Side-chain swaps in a nanobody against PhnB

The target was the putative glyoxalase superfamily protein PhnB from Micrococcales.

Target sequence: MDVGMWLSLTCEDADAMMRWLTVLGFEERAVFREERDPSFVQNAEYRWAKGGGVMISTSAERSAWPVRPGTAAVYLLCDDPDELHARALAAGGTSLREPDDQDYGGRVAVVRDPEGNLWSVGTYAGA

Starting nanobody, numbered sequentially along the chain: QVQLQESGGGLVQAGGSLRLSCAASGQTSGIRYMGWFRQAPGKEREFVALINLKRDSTYYADSVQGRFTISRDNAETTVYLQMNSLKPEDTAVYYCAAWKRSSSSSRILIAYWGQGTQVTVSS

The predicted pose of the binder on its target:
Amino acid sequence: MDVGMWLSLTCEDADAMMRWLTVLGFEERAVFREERDPSFVQNAEYRWAKGGGVMISTSAERSAWPVRPGTAAVYLLCDDPDELHARALAAGGTSLREPDDQDYGGRVAVVRDPEGNLWSVGTYAGA
Amino acid sequence: QVQLQESGGGLVQAGGSLRLSCAASGQTSGIRYMGWFRQAPGKEREFVALINLKRDSTYYADSVQGRFTISRDNAETTVYLQMNSLKPEDTAVYYCAAWKRSSSSSRILIAYWGQGTQVTVSS
């Protein structure tokens, strides 16, 4: 199935964010680096098994697209928020909300990645 | 406001075992997770093992699964890492980490780190 929605993350340290995605369980699909500066990631593509994807790029100060690193908020559908929360801690993230049951059913946790983006991980699949 | 002291590191032959300890002191109320990371020379620090102190659930890096066991002392805020079937690639400084609630009403966790203990596995 084609991925119809992609989050774009602009990163100060793209390799650190790529490791974050890998530890959380994203599947790496492609990595394009600048030839003369391999630390600069032009684009890296990651897929989530339950759908959707993330594109990673290194922040550029003179970019025409002034997206600041660390400003995204993401929801990940998962079967086990406790496991994903633990993986986030292992990957260097910060817990903003330990896994907890919700009044409407389901379970959710919230973590912040090393660059400050917010990741909610939960069992609620949407309406 | 939390201090972590690792112990039990040392030199061991490949195939051998070691047991690391990490004692937390200070304001230890509210610690939710404790765990172990390691860093070999020239490499980035990597995750080894984590235990949720409320649920006793444990998590391991793939590279140590089945060989290492994290456990805790119910009477004290102390965690252990039992390392069996050690390999030369397990050589690293092992760091203890703890995640504590920022306040009794908060679910935000603050990370604290120990000073590290050297583990050297000779062939």
């Amino acid at each position: 199935m084609d991925v119809g929605m992609w989050l774009s993350l602009t990163c100060e340290d793209a390799d650190a964010m790529m490791r974050w995605l890998t530890v959380l369980g994203f599947e790496e699909r492609a990595v394009f680096r600048e030839e003369r500066d391999p630390s600069f990631v032009q684009n890296a593509e990651y897929r989530w098994a339950k759908g959707g994807g993330v594109m990673i790029s290194t922040s550029a100060e003179r970019s025409a697209w002034p997206v600041r690193p660390g400003t995204a908020a993401v929801y990940l559908l998962c079967d086990d928020p406790d496991e994903l929360h633990a993986r986030a801690l292992a990957a260097g993230g910060t817990s903003l909300r330990e896994p907890d049951d919700q009044d409407y059913g389901g379970r959710v946790a919230v973590v912040r990645d090393p660059e400050g983006n917010l990741w909610s991980v939960g069992t609620y699949a949407g309406a | 406001q939390v201090q972590l002291q690792e112990s039990g590191g040392g030199l061991v032959q490949a195939g051998g075992s070691l047991r690391l300890s990490c004692a937390a002191s200070g304001q230890t109320s509210g610690i939710r997770y404790m765990g172990w990371f390691r860093q070999a020379p020239g490499k980035e620090r990597e995750f080894v093992a984590l235990i949720n102190l409320k649920r006793d659930s444990t998590y391991y890096a793939d590279s140590v699964q089945g060989r290492f066991t994290i456990s805790r002392d119910n009477a004290e805020t102390t965690v252990y890492l039992q390392m069996n079937s050690l390999k030369p690639e397990d050589t690293a400084v092992y760091y203890c980490a703890a995640w504590k609630r920022s306040s009794s009403s908060s679910r935000i966790l603050i990370a604290y780190w120990g000073q590290g203990t050297q583990v050297t596995v000779s062939s």

All structures and binding effects described here were predicted by computation, and none was measured.

Round 1 made the swap L109I in the nanobody's CDR3, and it was predicted to weaken binding. L109 had shared a backbone-to-backbone hydrogen bond with target S95 and rested against S95 and E98. The variant could not be placed reliably on the target, so its contacts were unknown. Isoleucine branches closer to the backbone than leucine and may have fitted less well beside the target's strand. The starting design remained the current lead.

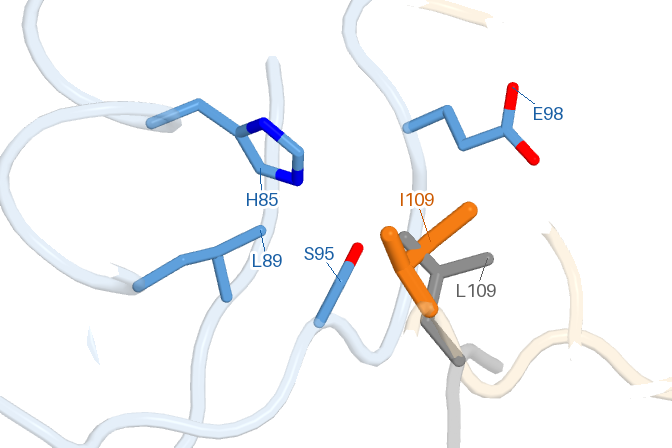
L109I is shown with the old side chain in gray, the new one in orange, and target H85, L89, S95 and E98 in blue. Here and below, any dashes link polar atoms that lie close in one sampled model; the text counts only contacts that most of the models share.

Round 2 tried R101N, also in CDR3, and the variant was predicted to bind far better. R101 had formed a salt bridge with target E98, whereas N101 made no lasting contact with the target. Elsewhere, binder Y33 gained a hydrogen bond to E98, and binder R107 lost its packing and salt bridge with target D100. The benefit was probably indirect: removing the long arginine may have freed the glutamate to pair with the tyrosine. The R101N design became the current lead.

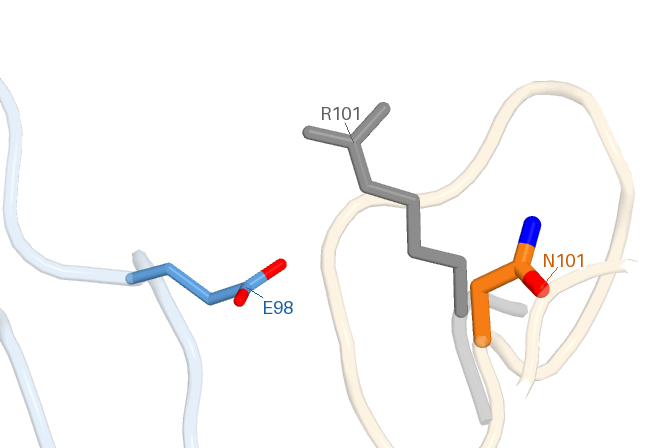
R101N is shown beside target E98.

In round 3, the CDR3 swap W99Y was predicted to impair binding severely. W99 had lain against L89 on a target helix, and the tyrosine variant gave no trustworthy bound arrangement. A smaller ring might have covered the leucine less well in this design, but there were no new contacts to support that reading. W99 was kept.

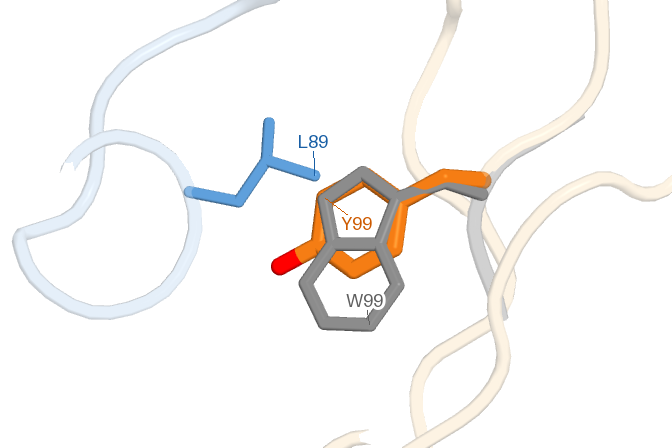
W99Y is shown with target L89.

Round 4 introduced Y33F in CDR1, which was predicted to weaken binding greatly. Y33 had hydrogen-bonded to target H85 and E98 while nestling against H85, L89 and E98. The variant's position on the target was uncertain. Phenylalanine keeps the ring but lacks the hydroxyl, which suggested that the hydrogen bonds were an important part of this residue's contribution. The swap was dropped.

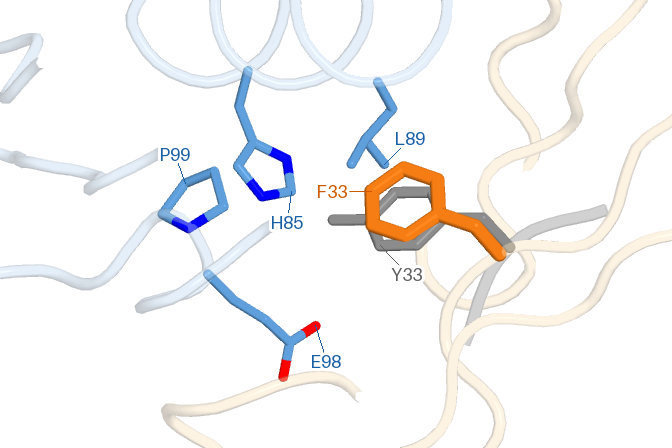
Y33F appears among target H85, L89, E98 and P99.

Round 5 tested L109D in CDR3, and the design was predicted to bind far worse. No dependable complex emerged to show what became of the leucine's contacts with target S95 and E98. Aspartate would have removed nonpolar surface and brought a negative charge near E98, either of which could have been costly. The current lead kept L109.

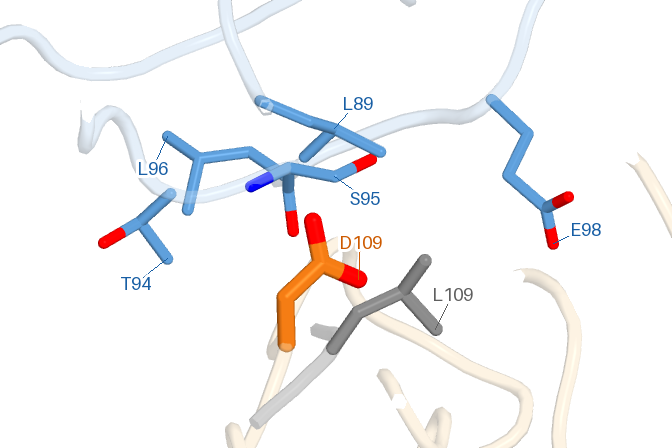
L109D is laid onto the earlier design's pose, near target L89, T94, S95, L96 and E98.

The neighboring CDR3 swap I108T, in round 6, was predicted to impair binding sharply. I108 had made a hydrophobic contact with L96 on the target's strand, while the variant had no well-defined placement. Threonine is smaller and more polar, and was plausibly a poorer partner for a leucine. It was not carried forward.

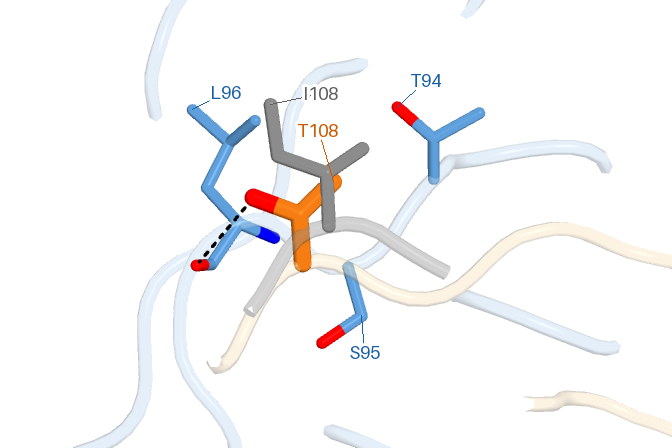
I108T is shown alongside target T94, S95 and L96.

Round 7 made R107F in the binder's CDR3 and was predicted to weaken binding substantially. The arginine had leaned against target R97, despite bringing like charges together. Phenylalanine would have removed that repulsion, yet the variant could not be positioned with confidence. The contacts did not explain the loss, and the arginine stayed.

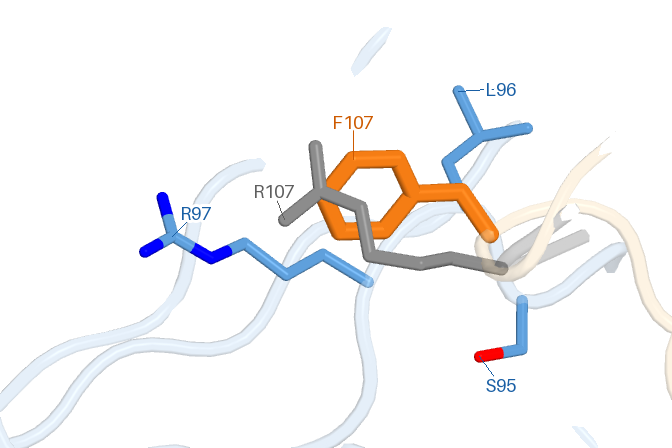
Binder R107F is overlaid on the earlier design's pose, with target S95, L96 and R97.

With Y33L in round 8, the nanobody was predicted to bind much worse. Its bound geometry was unresolved, but a leucine side chain at this CDR1 position could not have made the tyrosine's hydrogen bonds to target H85 and E98. Together with Y33F, this suggested that hydrophobic bulk alone was insufficient here, whether aromatic or aliphatic. Y33 was retained.

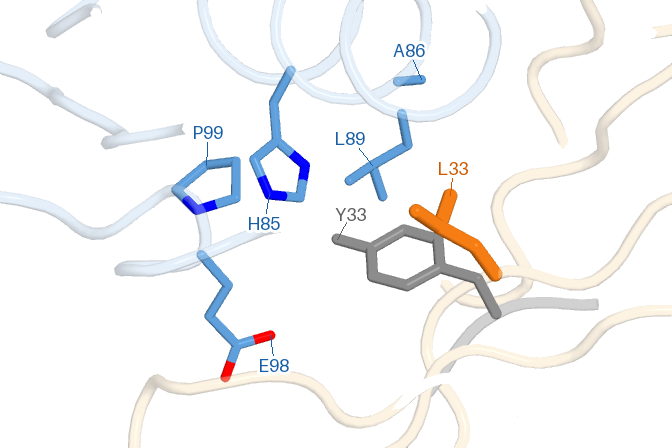
Y33L is shown among target H85, A86, L89, E98 and P99.

Round 9 placed L50F in CDR2, a swap predicted to impair binding. In the current lead L50 touched target A86, and the larger phenylalanine reached both A86 and L89. The added contact did not account for the outcome, though a rigid ring may have been awkward to accommodate against the helix. The current lead was unchanged.

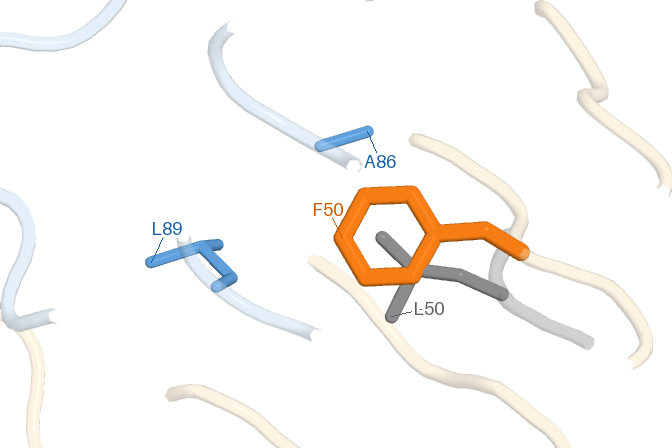
L50F is shown with target A86 and L89.

In round 10, I108V in CDR3 was predicted to weaken binding markedly. Where isoleucine had sat against target L96, the valine variant yielded no reliable picture of the interface. Valine is still hydrophobic and is only one carbon smaller. Since threonine had also fared badly, the loss of reach toward L96 seemed a better shared explanation than polarity alone. I108 stayed.

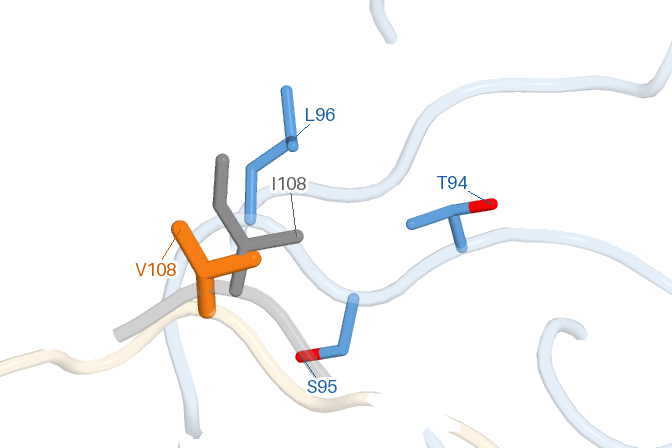
I108V appears next to target T94, S95 and L96.

Round 11 tried Y59D in CDR2, and the variant was predicted to bind far worse. Y59 had lain across target D82, E83 and A86, and no convincing binding mode was found after the swap. The likely difficulty was that aspartate gave up a broad ring and put a negative charge beside acidic residues. The swap was discarded.

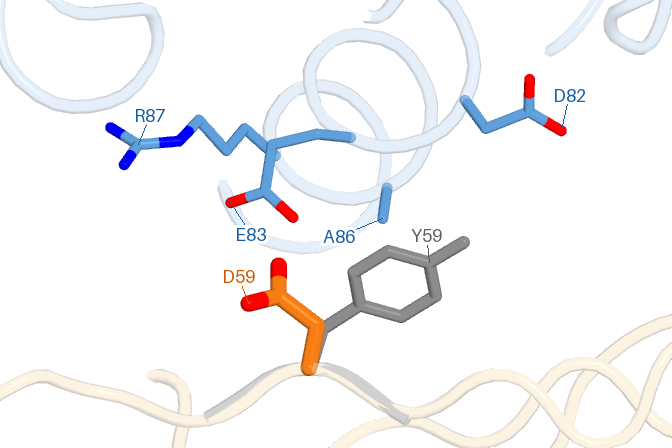
Y59D is laid onto the earlier design's pose, beside target D82, E83, A86 and R87.

Round 12 tried S57R, also in CDR2, and it was predicted to strengthen binding. S57 had made no persistent contact with the target, while R57 formed salt bridges with target D80 and E83. The long, positive side chain apparently reached an acidic patch that serine could not, without giving up an existing contact. The current lead now carried S57R/R101N.

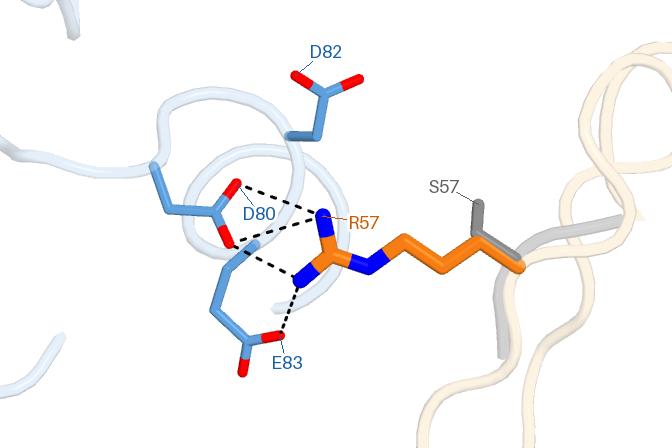
S57R is shown with target D80, D82 and E83.

Round 13 repeated Y33F on the updated lead, where it was predicted to impair binding heavily. As before, the variant lacked the hydroxyl that had bonded to target H85 and E98, and it could not be placed with any certainty. The salt bridges available to binder R57 evidently did not make up for that loss. The tyrosine was kept.

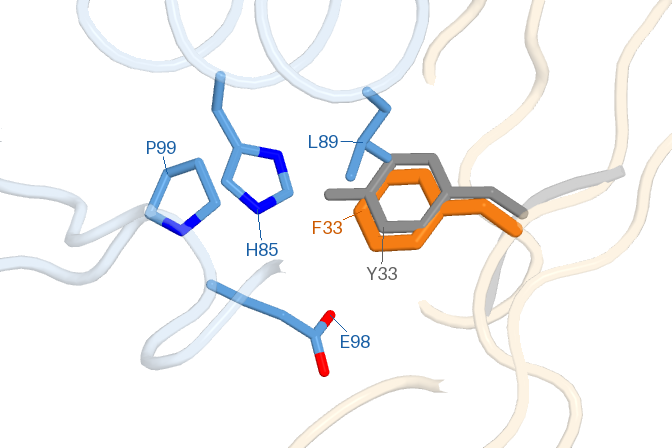
Y33F is drawn with target H85, L89, E98 and P99.

In round 14, N101R restored the original CDR3 residue and was predicted to weaken binding greatly. Unlike the asparagine, R101 formed a salt bridge with target E98, but binder Y33 lost both its hydrogen bond to E98 and its packing there. This mirrored round 2 and supported the inference that the arginine and tyrosine competed for the glutamate, with the tyrosine the more useful partner. N101 remained in the current lead.

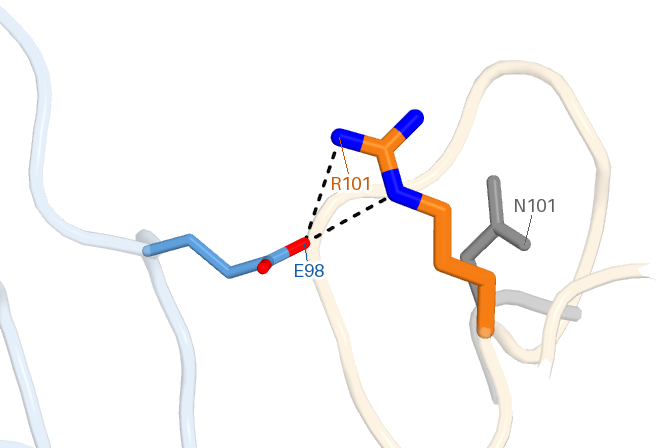
N101R is shown beside target E98.

Round 15 returned to W99Y, and predicted binding was about the same as for the current lead. Y99 rested against target L89, as W99 had. The same swap had been very costly in round 3, when the design lacked S57R. The added salt bridges may have steadied the complex enough to tolerate a smaller ring, although the contacts did not establish this. With no gain from the swap, W99 stayed.

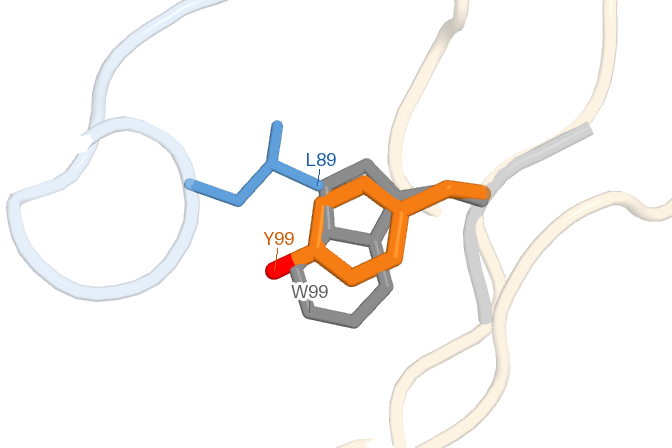
W99Y appears next to target L89.

Round 16 made R107G in the binder's CDR3, and the design was predicted to bind much worse. The arginine's contact with target R97 gave way to a hydrogen bond from the glycine backbone to target S95. Meanwhile, binder Y33 no longer touched or hydrogen-bonded to target E98. Given that phenylalanine had also done poorly here, the arginine may have helped hold the loop in a shape that suited the rest of the interface. It was retained.

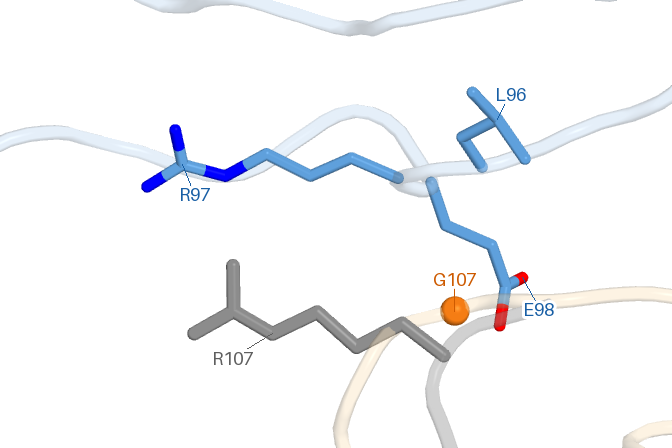
Binder R107G is shown with target L96, R97 and E98.

Round 17 revisited I108T, which was predicted to impair binding severely. This time the new contacts could be read. T108 still touched target L96 and added hydrogen bonds to the L96 backbone through both its own backbone and its side chain. Binder R107 gained a backbone-to-backbone hydrogen bond with target E98 and settled against E98 and D100. However, binder Y33 lost its hydrogen bond and packing with E98. The smaller residue seemed to have let CDR3 shift along the target at the tyrosine's expense, and the swap was not kept.

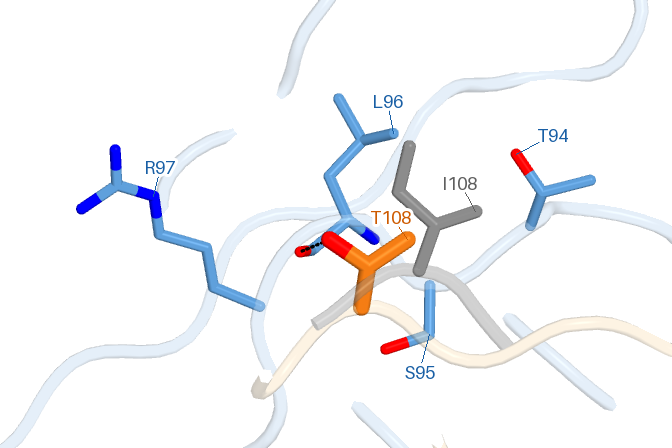
I108T is drawn with target T94, S95, L96 and R97.

The best design overall was S57R/R101N. It was predicted to bind far better than the starting nanobody, with moderate confidence in the modelled interface.

Final sequence: QVQLQESGGGLVQAGGSLRLSCAASGQTSGIRYMGWFRQAPGKEREFVALINLKRDRTYYADSVQGRFTISRDNAETTVYLQMNSLKPEDTAVYYCAAWKNSSSSSRILIAYWGQGTQVTVSS

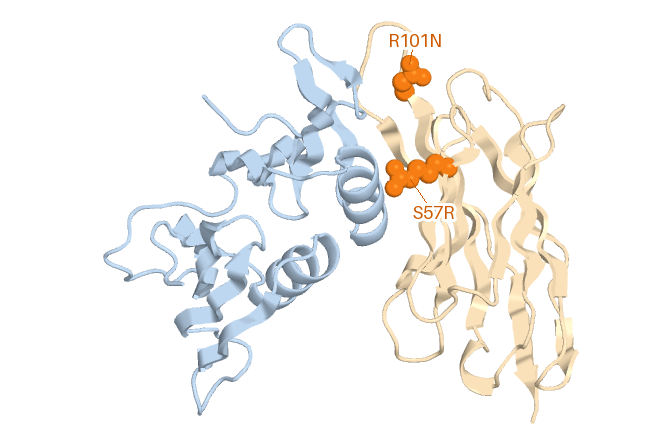
The whole final complex is shown with the target in pale blue, the binder in pale orange, and the S57R/R101N side chains as orange spheres.

The predictions favored a binder with tyrosine at position 33, its ring against target H85 and L89 and its hydroxyl bonded to H85 and E98. They preferred the short, neutral asparagine to arginine at 101, apparently because it left E98 available. At the target's acidic patch of D80, D82 and E83, they favored arginine at binder position 57 and tyrosine over aspartate at 59.

Along the target's strand from S95 to R97, the preferred binder residues were R107, I108 and L109, and even conservative swaps at the last two were predicted to weaken binding. Against the helix, the predictions favored leucine over phenylalanine at 50 and an aromatic ring at 99, where tyrosine matched tryptophan only with R57 present. Other modelled contacts went untested, including binder R32 with target E98, binder F37 and F47 with target A90, and binder E44 with target R19.

The predictions argued against placing negative charge near the target's acidic residues, shrinking position 108, and accepting new salt bridges or hydrogen bonds at the cost of the bond between binder Y33 and target E98.